Biochemist: The target is a zinc/iron-chelating domain-containing protein from Desulfobacterales, possibly just one domain of it.

Its sequence: MESDETCEELFCCTLCGDCCKGFGGTYLTERDIDAIARFLKIGKDELVRGYTQRSGSKRVIAQGDNGYCIFWDKVCTIHPVKPWMCRQWPFIPGVLADVNNWRAMAASCPGMNTALDDRQILACVKKKMTPKPK

The starting minibinder, 71 residues long: SMIIDRIRELVSIMKQTSSYEIKEESHSEIKRISRYVKNLGDRKTAREIMLLVPRLGGVSIRFVLYDLYDN

Co-folded model of the target and the binder:
């Protein structure tokens, strides 16, 4: 089992905003919608109508005119209530499925450390992942 | 390759259209191609898609990875 210190070296967000860019971005759980609506002090219907879009049967945070998440403005303006997807990145199931995805992700995420070996990466991802909320 | 060329074309469509429906259809096709490549076990092509799509700026890498690997 890898130490907490080793796993903390694996990722340090640089606040670059690259993960906030592009279509689709962030799926919203019902818990995410509730938490964001309360944080912004608006109704859930208002949040859905004004700040989300559909992607098939699921909802995503809307993309702003500049191609970024609508809540991105030099920083994440909903940081205290970041969606589960944002809180889990980059410790995601895709890395467990193929550890080389870590290195592909690192090409667009400068906070990801690629010096650790596959065993260390996998062990840390398993330790840091949490179940997706229902 | 022809798969990578198709991915480039789909991302270009997504970046140029003002139609949300066309964006969604194009993105669904990217997901379908990516799943096809993954199911074949072609890890090199799957990795190439992962590197390419975010660099083109039309689709979030998080969105692709969660859709592709999150059941």
């Amino acid at each position: 089992m890898e130490s907490d210190e080793t796993c903390e070296e694996l990722f340090c967000c640089t606040l670059c905003g690259d993960c906030c860019k592009g279509f689709g971005g962030t799926y919203l759980t019902e818990r995410d919608i509730d938490a964001i609506a309360r944080f912004l002090k608006i109704g859930k219907d208002e949040l859905v109508r004004g700040y989300t879009q559909r992607s098939g049967s699921k909802r995503v945070i809307a993309q702003g005119d500049n191609g970024y998440c609508i809540f991105w403005d030099k920083v994440c303006t909903i940081h205290p209530v970041k969606p589960w997807m944002c809180r889990q990145w980059p410790f995601i199931p895709g890395v467990l499925a193929d550890v080389n995805n870590w290195r592909a992700m690192a090409a667009s995420c400068p906070g990801m450390n690629t010096a650790l070996d596959d065993r260390q990466i996998l062990a840390c991802v398993k330790k840091k992942m949490t179940p997706k909320p229902k | 390759s022809m798969i990578i060329d198709r991915i480039r074309e789909l991302v270009s469509i997504m970046k140029q259209t003002s139609s949300y429906e066309i964006k969604e259809e194009s993105h669904s096709e990217i997901k379908r191609i990516s799943r096809y490549v993954k199911n074949l076990g072609d890890r090199k092509t799957a990795r190439e898609i992962m590197l390419l799509v975010p660099r083109l700026g039309g689709v979030s890498i998080r969105f692709v990875l969660y859709d592709l690997y999150d059941n």

Where do they meet?

Structural biologist: The target's site includes a loop from K21 to Y27 and a largely hydrophobic surface around M85, W89, I92 and M105. None of these binders has been made or assayed, so structures and outcomes alike are predictions.

Biochemist: Take Y66->V and D67->L in binder helix 4. Y66 touches target W84, M85 and I92, and D67 hydrogen-bonds to target Y27. What happens?

Structural biologist: Predicted affinity is about unchanged, so the starting design stays. V66 meets target Y27, while L67 has no lasting partner. The contacts don't explain why the losses cost so little.

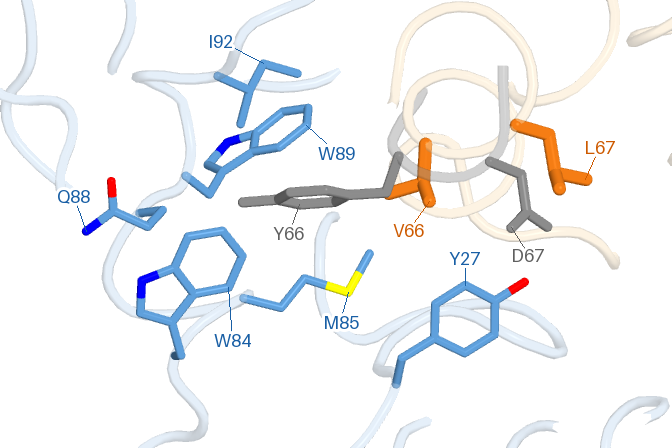
Y66->V and D67->L near target Y27, W84 and M85, with old side chains gray, new ones orange and target residues blue. These views use one predicted model apiece and draw its polar contacts as dashes; the text counts only contacts that most of the models share.

Biochemist: And R62->F? This helix 4 arginine hydrogen-bonds to target T26 and the C19 backbone, and touches C86 and W89.

Structural biologist: It outperforms the start in silico and is carried forward. The ring lies against those same residues plus target G25 and M85, so added packing may outweigh the lost hydrogen bonds.

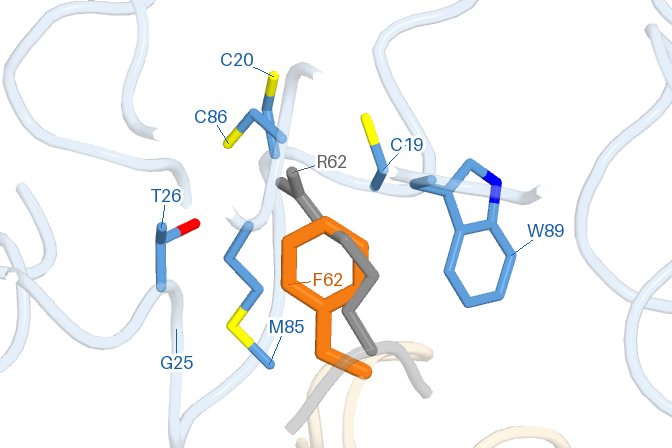
R62->F among target C19, T26, M85 and W89.

Biochemist: What about K23->L in helix 2, where the lysine rests against target F23?

Structural biologist: Predicted affinity is far lower than for the best design so far. No reliable binding arrangement emerges, so contacts can't explain it. Perhaps branched leucine fits poorly beside that ring.

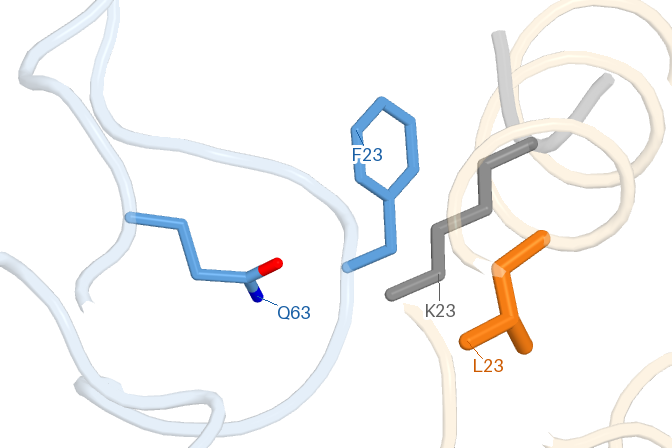
K23->L near target F23 and Q63.

Biochemist: Consider H27->N, L65->D and L68->M. On the target, H27 contacts F23, L65 meets M85, W89 and I92, and L68 grazes P93 and G94.

Structural biologist: The calculation strongly disfavors this design and cannot place it reliably. Burying aspartate's charge on a hydrophobic surface is a plausible cause, though it isn't isolated.

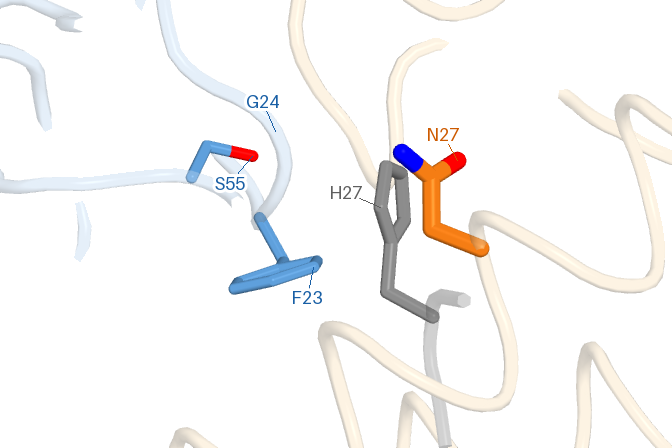
H27->N near target F23, G24 and S55.

Biochemist: How do R47->Y, F62->R and F63->H fare? R47, in helix 3, forms a salt bridge with target D98, F62 sits by target C19 and W89, and F63 currently lacks a consistent partner.

Structural biologist: This design is predicted to bind far more tightly and becomes the best design so far. The binder shifts, and Y47 lies against target N100, R103 and A104. The restored R62 regains its hydrogen bonds, while H63 bonds to target Y27 and the G24 and G25 backbone. Glycines leave their backbone accessible, which probably suits a polar ring, but no replacement earns sole credit.

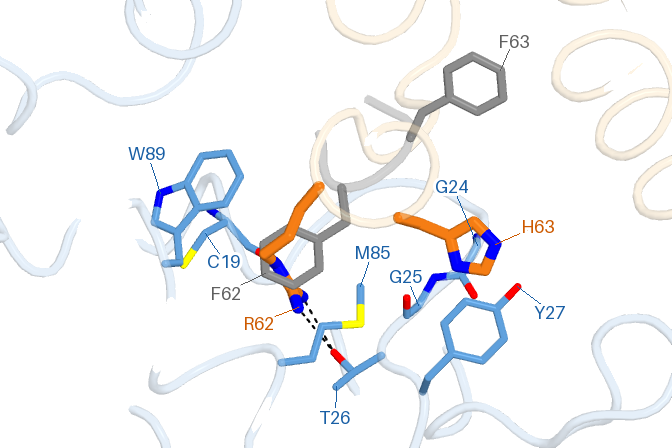
F62->R and F63->H beside target C19, G24, G25, T26 and Y27.

Biochemist: What of K23->H with P54->A? K23 touches target F23, and P54, in helix 3, only brushes target S108.

Structural biologist: The pair is predicted to strengthen binding, and both are kept. H23 stays on target F23, and A54 skims target A104, A107 and S108. Ring-to-ring packing could help, as could removing a proline from a helix.

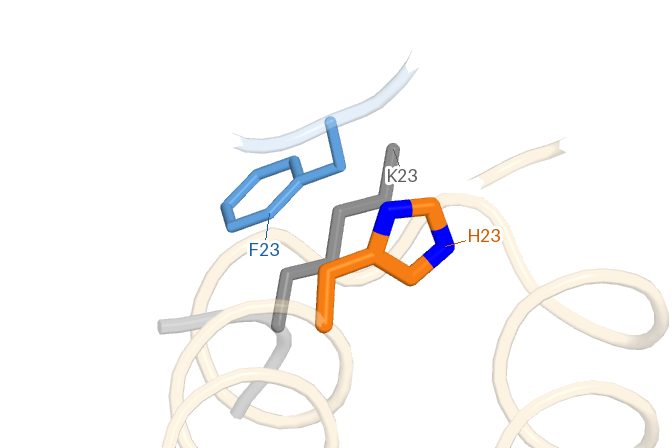
K23->H beside target F23.

Biochemist: Take H27->M, I61->L and H63->T. H27 touches target F23, I61 meets target A104 and M105, and H63 bonds to the target's glycine loop.

Structural biologist: The calculation finds little difference, so none is kept. M27 retains target F23, L61 retains M105, and T63 bonds to the G25 backbone. New hydrogen bonds elsewhere, to target S55 and Y27, may offset those lost.

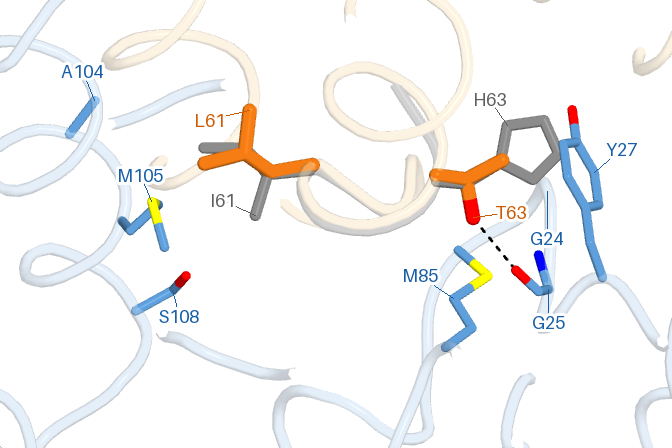
H63->T and I61->L near target G24, G25, Y27 and M105.

Biochemist: And H27->M with Y69->T? H27 contacts target F23, while Y69, in helix 4, covers target P93, G94 and A97.

Structural biologist: This underperforms the best design so far in silico. M27 still meets target F23, but T69 misses A97, and binder D70 loses its contact with target P93. Threonine may be too short here.

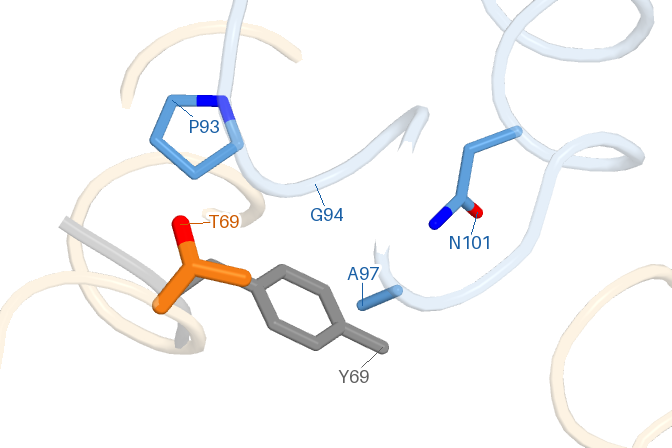
Y69->T near target P93, G94 and A97.

Biochemist: What follows from E24->D, R55->I and D67->G? E24 grazes target F23, R55 grazes target A107, and D67 bonds to target Y27.

Structural biologist: Predicted affinity is much lower. D24 reaches target S55 and G56, but I55 makes no lasting contact, G67 loses the hydrogen bond, and binder M14 and H27 leave target F23. Glycine may also loosen helix 4.

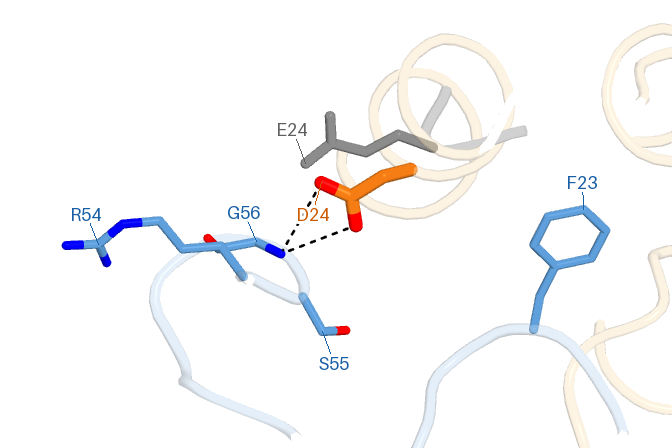
E24->D near target F23, S55 and G56.

Biochemist: How about R43->K alone? That helix 3 arginine forms a salt bridge with target D98.

Structural biologist: The designs are about level in silico, and R43 stays. K43 only brushes target A97 and D98, suggesting that this salt bridge contributes little.

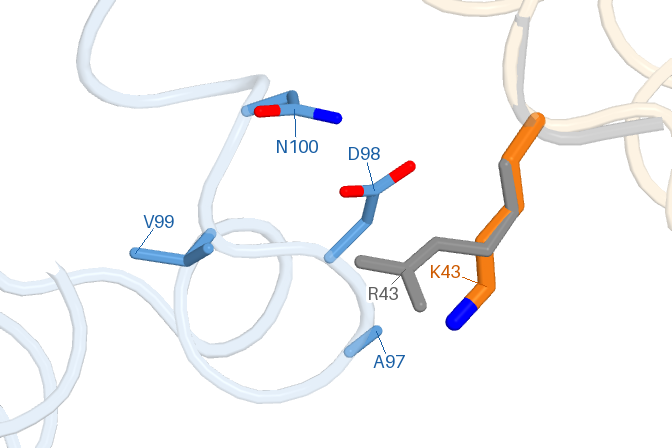
R43->K near target A97 and D98.

Biochemist: And S60->A, in the binder's loop? Serine touches target G22 and shares a backbone hydrogen bond with target F23.

Structural biologist: Predicted affinity hardly moves, so S60 remains. A60 makes only slight contact, while binder G58 trades its backbone bond with target F23 for bonds with D18 and K21. The loop apparently has an alternative pairing.

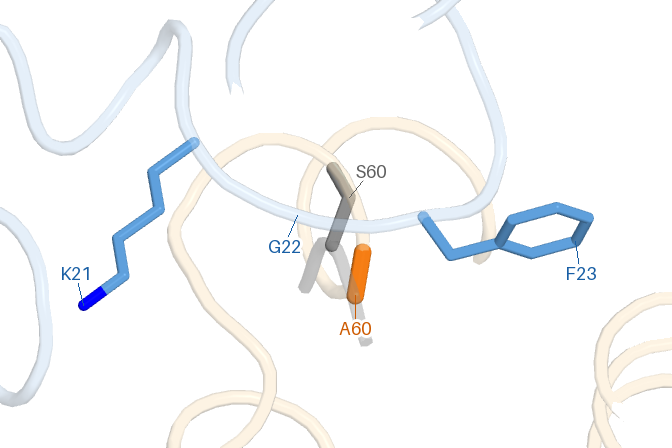
S60->A beside target K21, G22 and F23.

Biochemist: Consider H63->R and Y66->F. H63 bonds to target G24, G25 and Y27. Y66 touches target Y27, W84 and M85 and bonds to K132.

Structural biologist: The calculation has no clear preference, and neither is kept. R63 bonds to target G24, Y27 and S55, and F66 retains Y27 and M85. A hydrogen-bond donor and an aromatic ring seem to fill much the same roles as before.

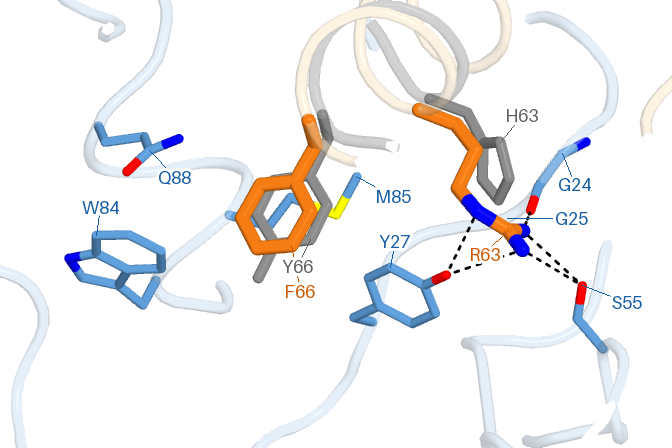
H63->R and Y66->F near target G24, Y27, S55 and M85.

Biochemist: What about R43->Y, H63->F and L65->S? R43 pairs with target D98, H63 holds the target's glycine loop, and L65 contacts target I92, N101 and M105.

Structural biologist: They are predicted to weaken binding greatly. The binder sits differently, with Y43 on target N100, R103 and A104, F63 on target M85 and I92, and S65 scarcely engaged. Losing both histidine's hydrogen bonds and leucine's hydrophobic bulk may undo the earlier fit.

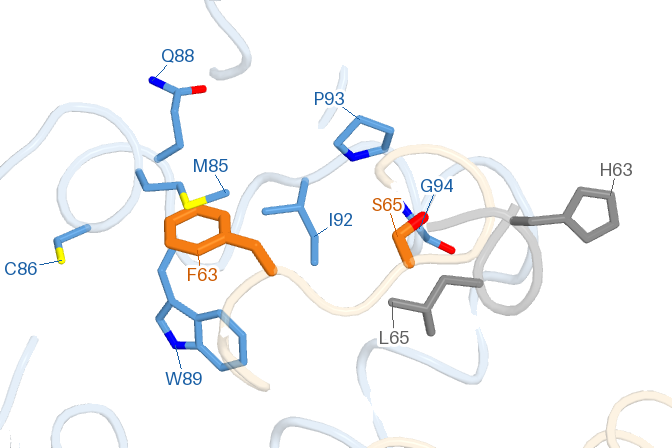
H63->F and L65->S near target M85, I92 and P93, with the old binder overlaid on the new pose.

Biochemist: Take Y47->D, Y66->I and D70->A. Y47 covers target N100, R103 and A104, Y66 meets target Y27, W84 and M85, and D70 bonds to target Q88.

Structural biologist: This design underperforms by a wide margin in silico, with no dependable placement to inspect. Removing two aromatic surfaces at once could be responsible.

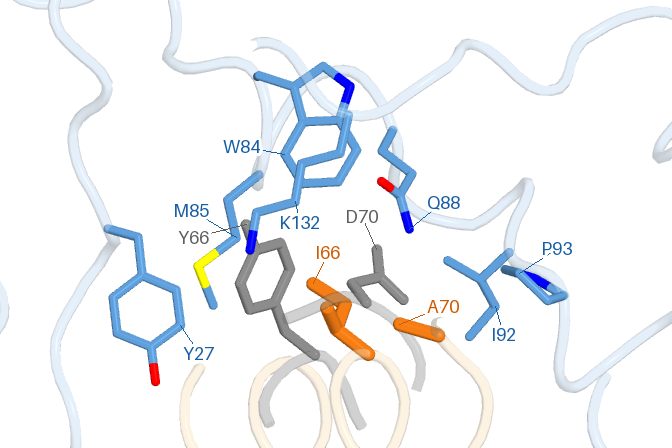
Y66->I and D70->A near target Y27, W84, Q88 and P93.

Biochemist: And E24->D with L65->M? E24 skims target F23, and L65 nestles against target I92, N101 and M105.

Structural biologist: The design is predicted to bind more weakly. D24 contacts target F23 and M65 keeps leucine's partners, so the cause is unclear. Binder I61 loses target A104, perhaps reflecting a subtly poorer fit.

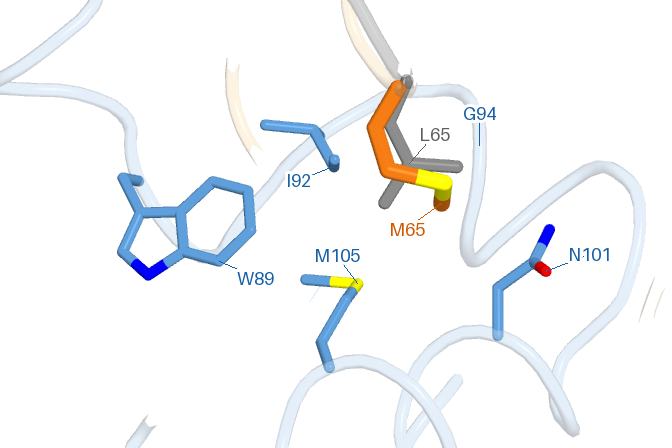
L65->M among target I92, N101 and M105.

Biochemist: How do Y47->N, A54->Q and D67->S compare? Y47 lies on target N100, R103 and A104, A54 brushes that same helix, and D67 bonds to target Y27.

Structural biologist: They are heavily disfavored by the calculation. N47 bonds to the target's N100 backbone and Q54 reaches target A107 and S108, but S67 only grazes Y27. The gains probably cannot replace tyrosine's broad packing and aspartate's hydrogen bond.

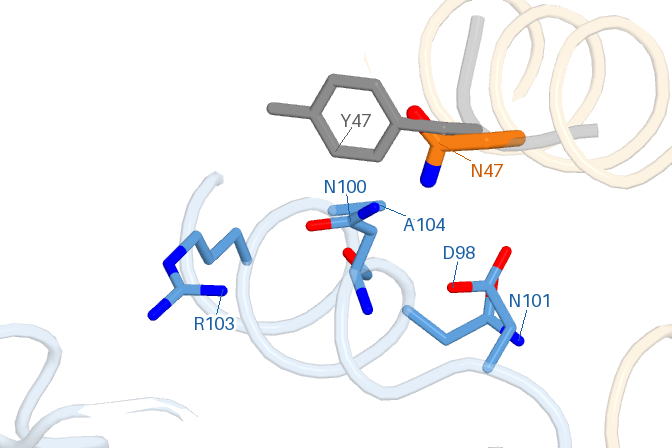
Y47->N near target N100, R103 and A104.

Biochemist: What about Y20->S and R62->K? Y20, in helix 2, touches target F23, while R62 bonds to target C19 and T26 and lies against M85 and W89.

Structural biologist: Predicted affinity is far lower. K62 reproduces arginine's contacts, whereas S20 loses touch with the target. That points toward the missing ring, although lysine may contribute.

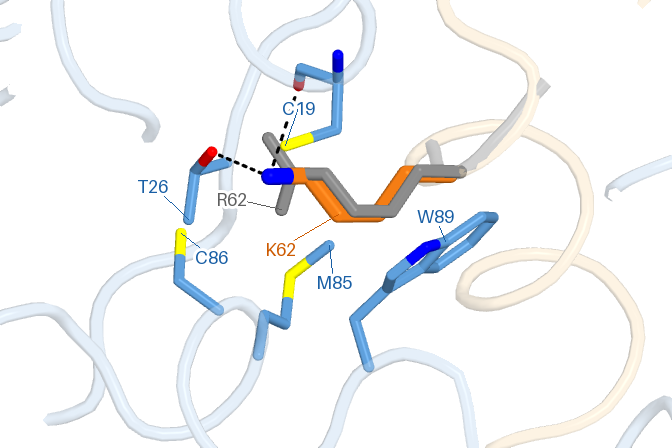
R62->K among target C19, T26, M85 and W89.

Biochemist: Which design is best overall?

Structural biologist: The one carrying K23->H, R47->Y, P54->A and F63->H, with R62 restored. It is predicted to bind far more tightly than the start, through a confidently modelled interface.

Its sequence: SMIIDRIRELVSIMKQTSSYEIHEESHSEIKRISRYVKNLGDRKTAYEIMLLVARLGGVSIRHVLYDLYDN

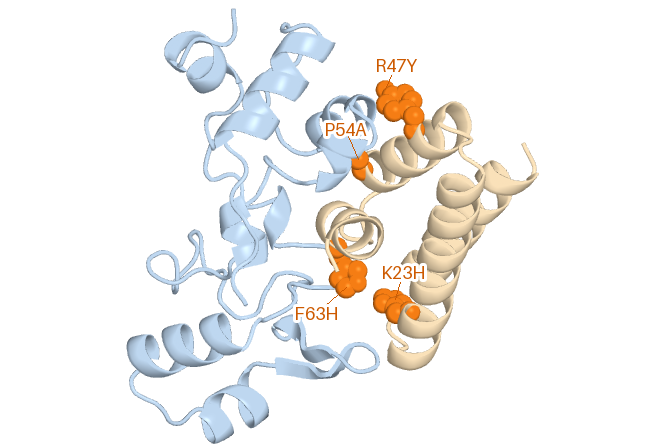
The final complex, with the target pale blue, the binder pale orange and side chains differing from the start as orange spheres.

Biochemist: So what does this target want from a binder?

Structural biologist: The predictions favor surrounding target F23 with binder M14 and the rings of Y20, H23 and H27, while the binder's loop at G58 and S60 pairs with the target backbone. In helix 3, they favor a broad aromatic residue at 47, and alanine at 54 alongside H23.

In helix 4, they favor hydrophobic I61 and L65, a hydrogen-bonding side chain at 63, and aromatic rings at 66 and 69. The best design also has arginine at 62 and aspartate at 67, although phenylalanine at 62 is favored in the starting background, where Y66 and D67 can be replaced together at little predicted cost.

The calculation argues against leucine at binder position 23. It also disfavors designs with small polar residues at 20, 47, 65 or 69, or glycine or serine at 67, though those warnings rest on combined replacements.